Student: The target is a resolvase/invertase-type recombinase catalytic domain-containing protein from Actinomycetota.

Target sequence: MQLRGLAFRAQRRSHRHRQATRKETTVWRVAIYAREAPGRAGQARLDRQVASLAAQVARQPGWCHVATYADQGAGAVRPGLSRMLADARSYFDLVVADGYGRLSPDHRELQALLAQLGGTGVQVVVLRPAAGRRFARLVANLALADLVGAAAR

Starting minibinder: MSRRALESSRGYRKFMLQNRLDYLIEIAFSVLREFRRTKDPEERRRLARELRRTIRQIARVIRALRELA

Here is the predicted structure of the unmutated complex.
Amino acid sequence: MQLRGLAFRAQRRSHRHRQATRKETTVWRVAIYAREAPGRAGQARLDRQVASLAAQVARQPGWCHVATYADQGAGAVRPGLSRMLADARSYFDLVVADGYGRLSPDHRELQALLAQLGGTGVQVVVLRPAAGRRFARLVANLALADLVGAAAR
Amino acid sequence: MSRRALESSRGYRKFMLQNRLDYLIEIAFSVLREFRRTKDPEERRRLARELRRTIRQIARVIRALRELA
């Protein structure tokens, strides 16, 4: 089946109606990554997660859903994640997920995944980032980082 | 607008820096949580160094965002 959304940059890039520089149309090729637990209940949640992500991508101006990758389980073997990483250089500009934990529950692995994606020019966007609600708390915790640094001596 | 020109734009740079900030904040919280749970002194030192590096990166991103404003 085709996963290519309709990334019509106005396929009409109009050469006759000029300066109707309406709005710059930014076209982002978007892959979705979803992950849930194994089993029947996990599969049902996975289907809903994919549908929800696809709906959100479809609402974003200039985003075109071109691929979907999914896994059940957080074990060593995650075929959807592996295929996504193999495709990243050629196929899409963004990966969208519900949260960073869907990509990995382990922060070291998450760092490695994002470094690998970033090296190919692919960015990760999550629907529920911590920053919007917890930024003030992180700033308050910077004083704790000084204590942590002293303890690491 | 070509993809290369887009990637050079101020709006694209701001979008990328905001995404990086979200990521770094997530990492900082994860590292801090692990540090609070870990009893091995050597692991605690490693995690503390990782947290310090992450906070420095956050500061750089915040500065870059302010310069774009």

Tutor: Every structure and every effect on binding here is a computed prediction, not a measurement.

Student: What does M1L+E26L+F29Y do to the binder?

Tutor: Predicted affinity falls, so the start remains the baseline. Position 1 is in a loop, while helix 2 loses a charge at 26 and gains a hydroxyl at 29. Neither design docks convincingly, so contacts cannot explain the drop.

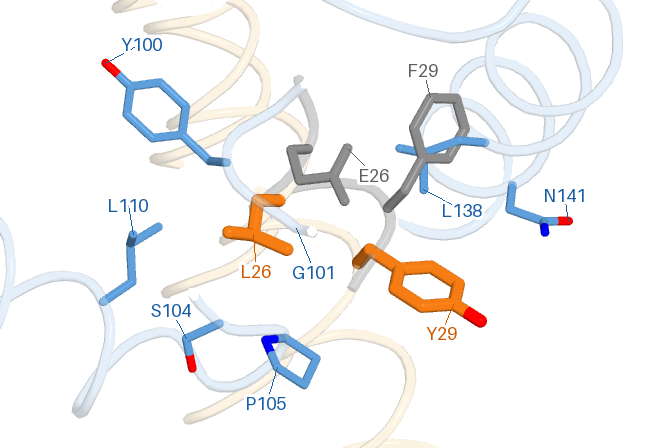
E26L and F29Y near target Tyr100, Pro105 and Leu138, with old side chains gray, new ones orange and target residues blue. In every panel, a dashed line is a polar contact in that particular model; the text follows the consensus of the predictions, so the two can differ.

Student: And R3G+L6M+I25L?

Tutor: The prediction is about level, and the baseline stays. Binder Gly3 and Met6 in helix 1 and Leu25 in helix 2 find no lasting hold on the target.

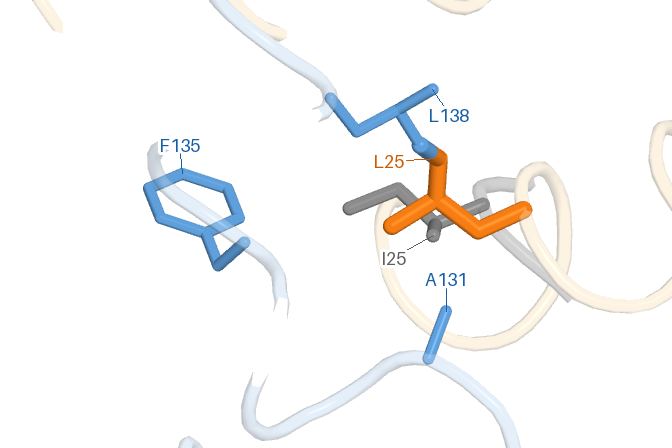
I25L beside target Ala131, Phe135 and Leu138.

Student: What about N19Q+D22E, which lengthens each side chain by one carbon?

Tutor: Predicted affinity rises sharply, making this the baseline. The binder now has a defined placement. On its helix 2, Gln19 hydrogen-bonds to target Tyr100 and the Val126 backbone, and rests against Val125. Binder Glu22 lies against target Tyr100, Pro129 and Ala131 and hydrogen-bonds to the backbone of Ala130 and Ala131. Carboxylates suit exposed backbone NH groups, so extra reach may help, but neither mutation can be credited alone.

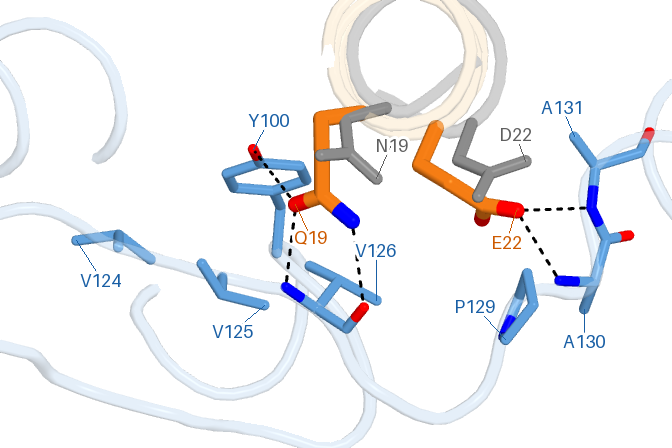
N19Q and D22E with target Tyr100, Val125, Val126, Ala130 and Ala131.

Student: How does F35Y fare?

Tutor: It makes no real difference to predicted affinity and is not kept. Either ring on helix 2 meets target Leu147, so the hydroxyl seems to add little. Binder Phe15 loses touch with target Met1 and Leu3 at no evident cost.

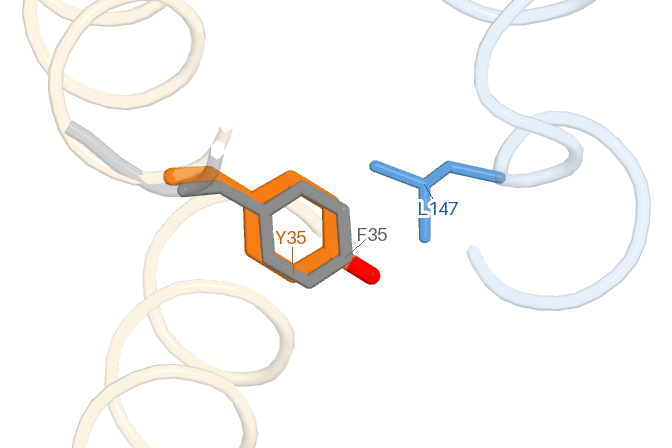
F35Y next to target Leu147.

Student: What happens with Q19L+L21Y+F35L?

Tutor: This candidate comes out far behind in the prediction, with no reliable placement. Leucine's side chain cannot make binder Gln19's hydrogen bonds to target Tyr100 and Val126, a plausible cause. But the binder also gains bulk at 21, which touched target Ala131, and loses the ring that met Leu147, so the blame is uncertain.

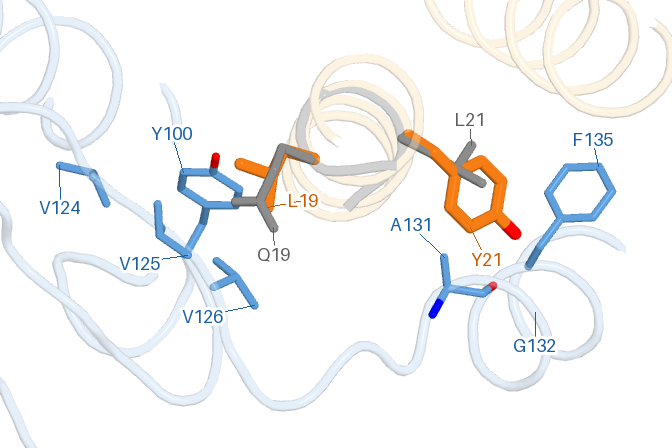
Q19L and L21Y laid onto the baseline pose, near target Tyr100, Val126, Ala131 and Phe135.

Student: And R33N+R36A?

Tutor: Predicted affinity holds roughly steady, so the baseline stands. Both helix 2 positions let go: binder Arg33 had hydrogen-bonded to the target's Pro105 backbone, and binder Arg36 to target Asn141. Arg33 also sat near the target's positive Arg134, so relief from repulsion may offset the losses.

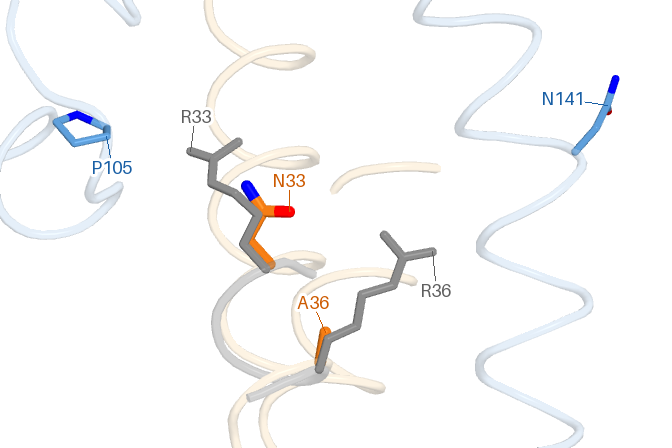
R33N and R36A with target Pro105 and Asn141.

Student: What does L6F do?

Tutor: It comes out ahead in the prediction and joins the baseline. Neither leucine nor phenylalanine at this helix 1 position keeps in contact with the target, and binder Phe15 parts from target Met1 and Leu3. The contacts do not explain the gain.

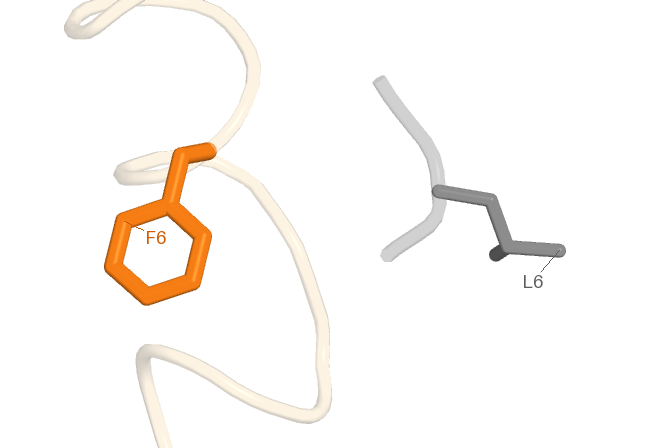
L6F, with the old binder laid onto the new pose and no target residue close enough to draw.

Student: How about I25L by itself?

Tutor: Predicted affinity falls, so binder Ile25 stays. Leucine still meets target Arg134 and Phe135 and adds Ala131. Nearby, binder Glu22 gains a salt bridge to target Arg134 but leaves Pro129, and binder Glu26 reaches target Leu110. Moving the side chain's branch may disturb its neighbors' fit; added contacts need not mean improvement.

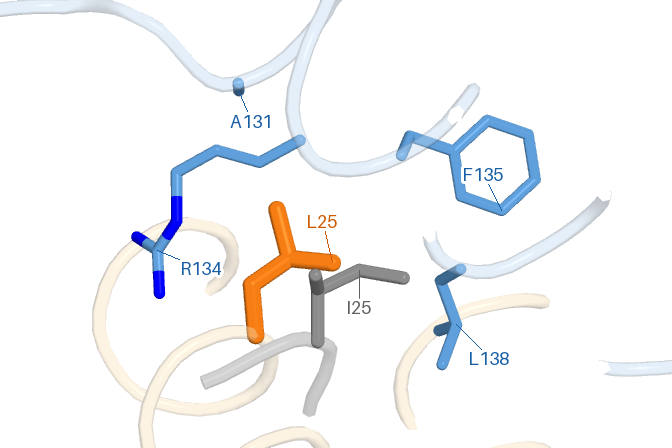
I25L among target Ala131, Arg134, Phe135 and Leu138.

Student: What comes of Q19N+E22L?

Tutor: A large fall in predicted affinity, and the binder no longer docks clearly. Its position 19 keeps an amide, though shorter, whereas leucine at 22 cannot replace glutamate's hydrogen bonds to the target's Ala130 and Ala131 backbone. That makes E22L the likelier cause, without isolating it.

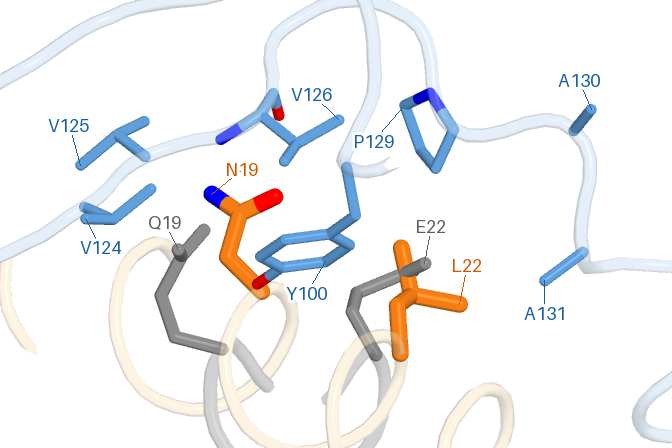
Q19N and E22L near target Tyr100, Val126, Ala130 and Ala131.

Student: And Y23H+E43S?

Tutor: The prediction puts it far behind, without a settled position. Binder Tyr23 in helix 2 had nestled against target Tyr100, Leu110 and Leu114, and histidine is smaller and more polar for such a greasy patch. In helix 3, serine cannot make binder Glu43's salt bridge to target Arg108. Either loss could matter.

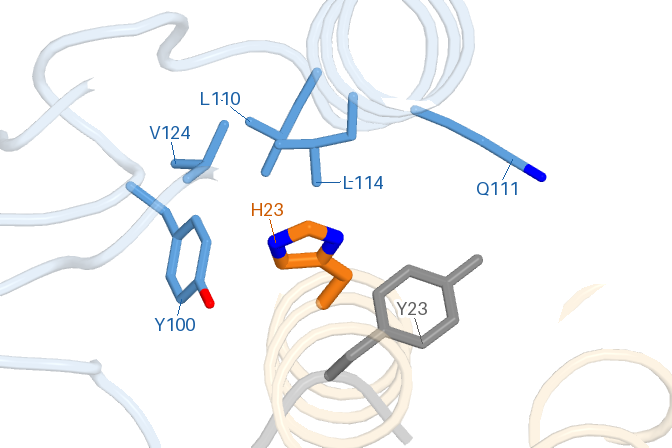
Y23H with target Tyr100, Leu110 and Leu114.

Student: Where does E26T+A28Q+R46Q land?

Tutor: Behind the baseline in the prediction. Binder Thr26 still meets target Tyr100 but lacks glutamate's contact with Gly101 and salt bridge to Arg134. Binder Ala28 sat against target Leu138, while the larger Gln28 meets Asn141 and Leu144. Position 46 in helix 3 has no consistent partner either way. The binder shifts and its Glu22 loses the backbone hydrogen bonds, perhaps because Gln28 needs more room.

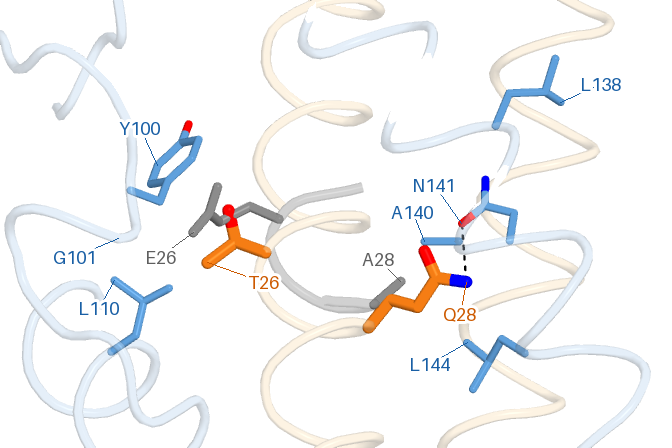
E26T and A28Q near target Tyr100, Leu138, Asn141 and Leu144.

Student: What does E22Y give?

Tutor: Predicted affinity falls, and glutamate stays. The ring touches target Tyr100, Val126 and Ala131, but the backbone hydrogen bonds to Ala130 and Ala131 disappear, as does binder Leu21's contact with Ala131. Aromatic bulk appears to be a poor substitute for those bonds.

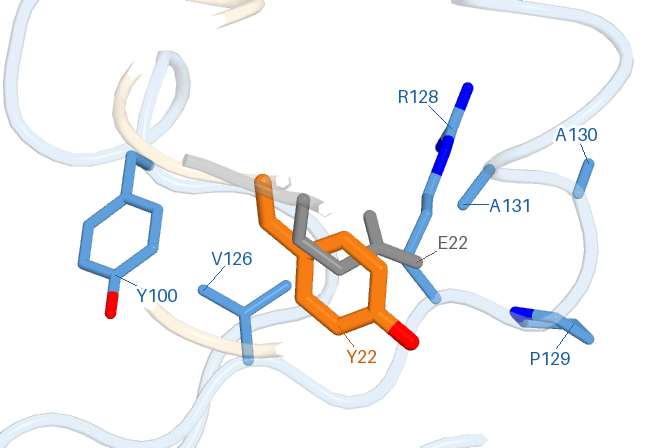
E22Y beside target Tyr100, Val126, Pro129, Ala130 and Ala131.

Student: And V31N+I58R?

Tutor: This candidate comes out far behind in the prediction and cannot be placed reliably. Binder Val31 in helix 2 had leaned on target His107, and binder Ile58 in helix 3 on target Phe135. Burying an amide or a charge is costly, which could explain the result at either site.

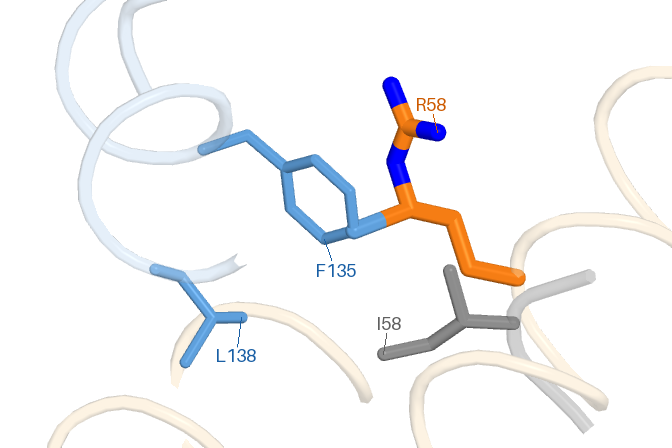
I58R with target Phe135 and Leu138.

Student: How does Y12H+E26A compare?

Tutor: It is about even in the prediction and is not carried forward. In helix 2, binder Tyr12 had no stable partner, and His12 only grazes target Leu6. Binder Ala26 just brushes target Tyr100 and Arg134, giving up the salt bridge. That bridge therefore looks dispensable, and its loss alone is unlikely to explain the candidate containing E26T.

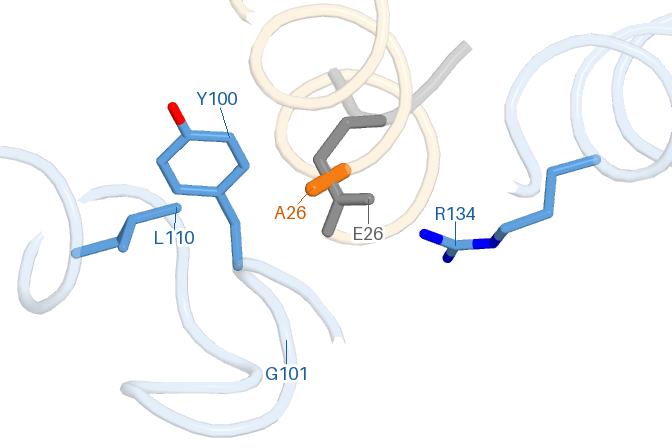
E26A near target Tyr100, Gly101, Leu110 and Arg134.

Student: What about I27Y?

Tutor: Predicted affinity falls steeply. Both side chains at this helix 2 position contact target His107, so the contacts alone give no explanation. A long, rigid ring may fit poorly where compact isoleucine sits.

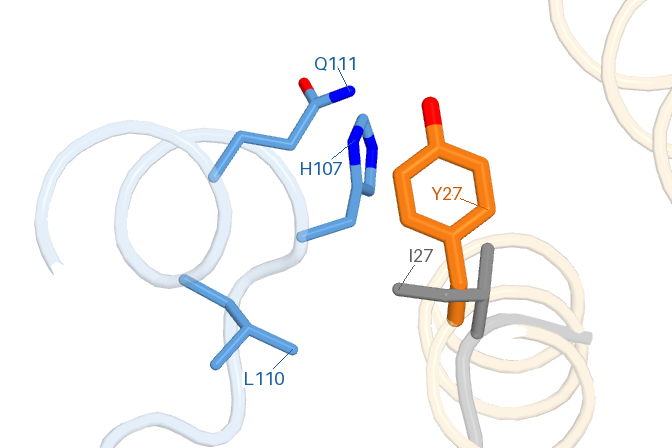
I27Y among target His107, Leu110 and Gln111.

Student: And F15W+Q19D?

Tutor: It ends up far behind in the prediction, lacking a clear docking position. Binder Phe15 and Gln19, both in helix 2, had lain against target Val125. Tryptophan may crowd that spot, while aspartate lacks the amide that can donate a hydrogen bond to the target's Val126 backbone. Their effects cannot be separated.

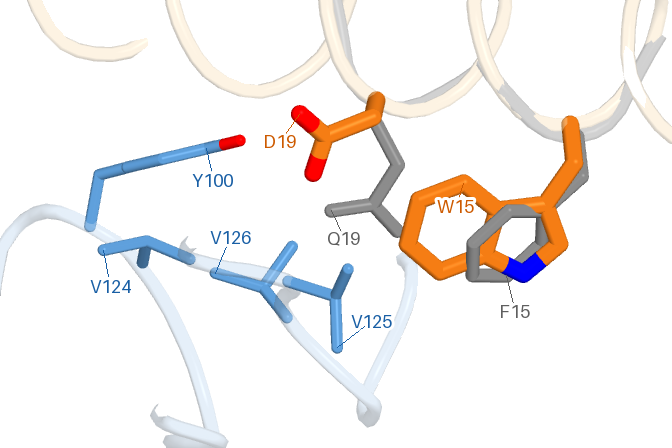
F15W and Q19D laid onto the baseline pose, with target Tyr100, Val124, Val125 and Val126.

Student: What happens with Q19N+V31I+E34N?

Tutor: Predicted affinity rises, and all three helix 2 mutations enter the baseline. Binder Asn19 keeps the hydrogen bonds to target Tyr100 and Val126, and binder Ile31 still meets target His107. Binder Glu34 had a salt bridge to target Arg108 but sat near the negative Asp106; neutral Asn34 instead hydrogen-bonds to Asp106 and His107. Removing that repulsion may help, though no mutation is isolated. Elsewhere, binder Arg3 gains bonds to target Val27 and Asp93, and binder Phe15 reaches target Leu127.

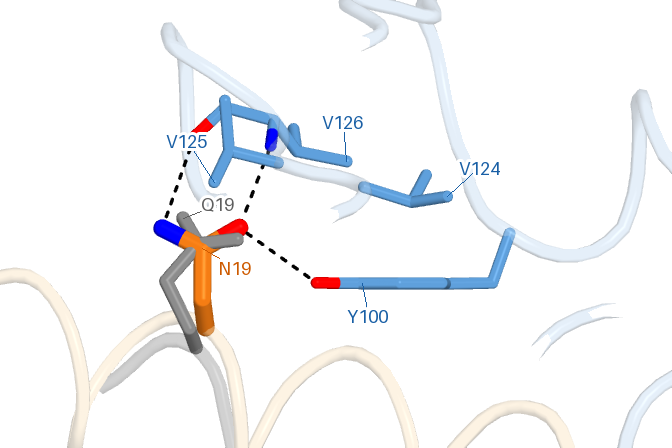
Q19N beside target Tyr100, Val124, Val125 and Val126.

Student: Which design is best overall?

Tutor: That one, far ahead of the start in the prediction and with a confidently modelled interface. It carries L6F+D22E+V31I+E34N. Position 19 is back to asparagine, suggesting that D22E drove the early gain.

Final sequence: MSRRAFESSRGYRKFMLQNRLEYLIEIAFSILRNFRRTKDPEERRRLARELRRTIRQIARVIRALRELA

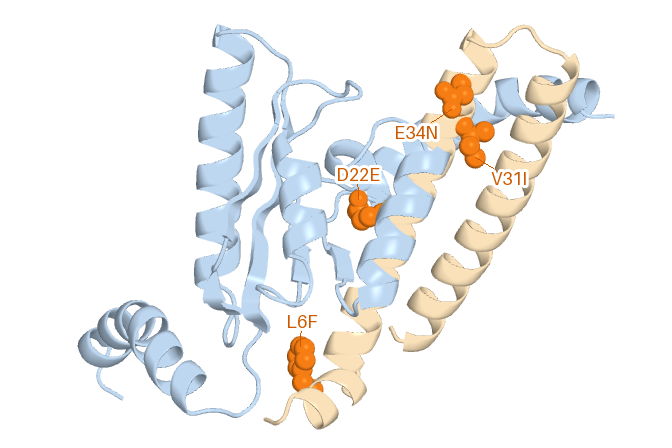
The whole final complex, with the target pale blue, the binder pale orange and side chains that differ from the start as orange spheres.

Student: So what does this target want from a binder?

Tutor: The predictions favor an interface carried by helix 2, with well-placed polar groups: glutamate at binder position 22 for the target's Ala130 and Ala131 backbone, either amide at 19 for target Tyr100 and Val126, and probably a neutral amide at 34 beside target Asp106.

Around these, they favor keeping closely fitted hydrophobic side chains. Single mutations support binder Ile25 against target Phe135 and binder Ile27 against target His107. Combined mutations point, less surely, to binder Phe15 on target Val125, binder Tyr23 by target Leu110 and Leu114, valine or isoleucine at 31, and binder Ile58 on target Phe135. Binder Phe6 is also favored, for unclear reasons.

The binder's Glu26, Arg33 and Arg36 look replaceable. The predictions argue against giving up the hydrogen bonds at 19 or 22, adding bulk at 27 and possibly 28, and putting polar or charged groups into the hydrophobic contacts.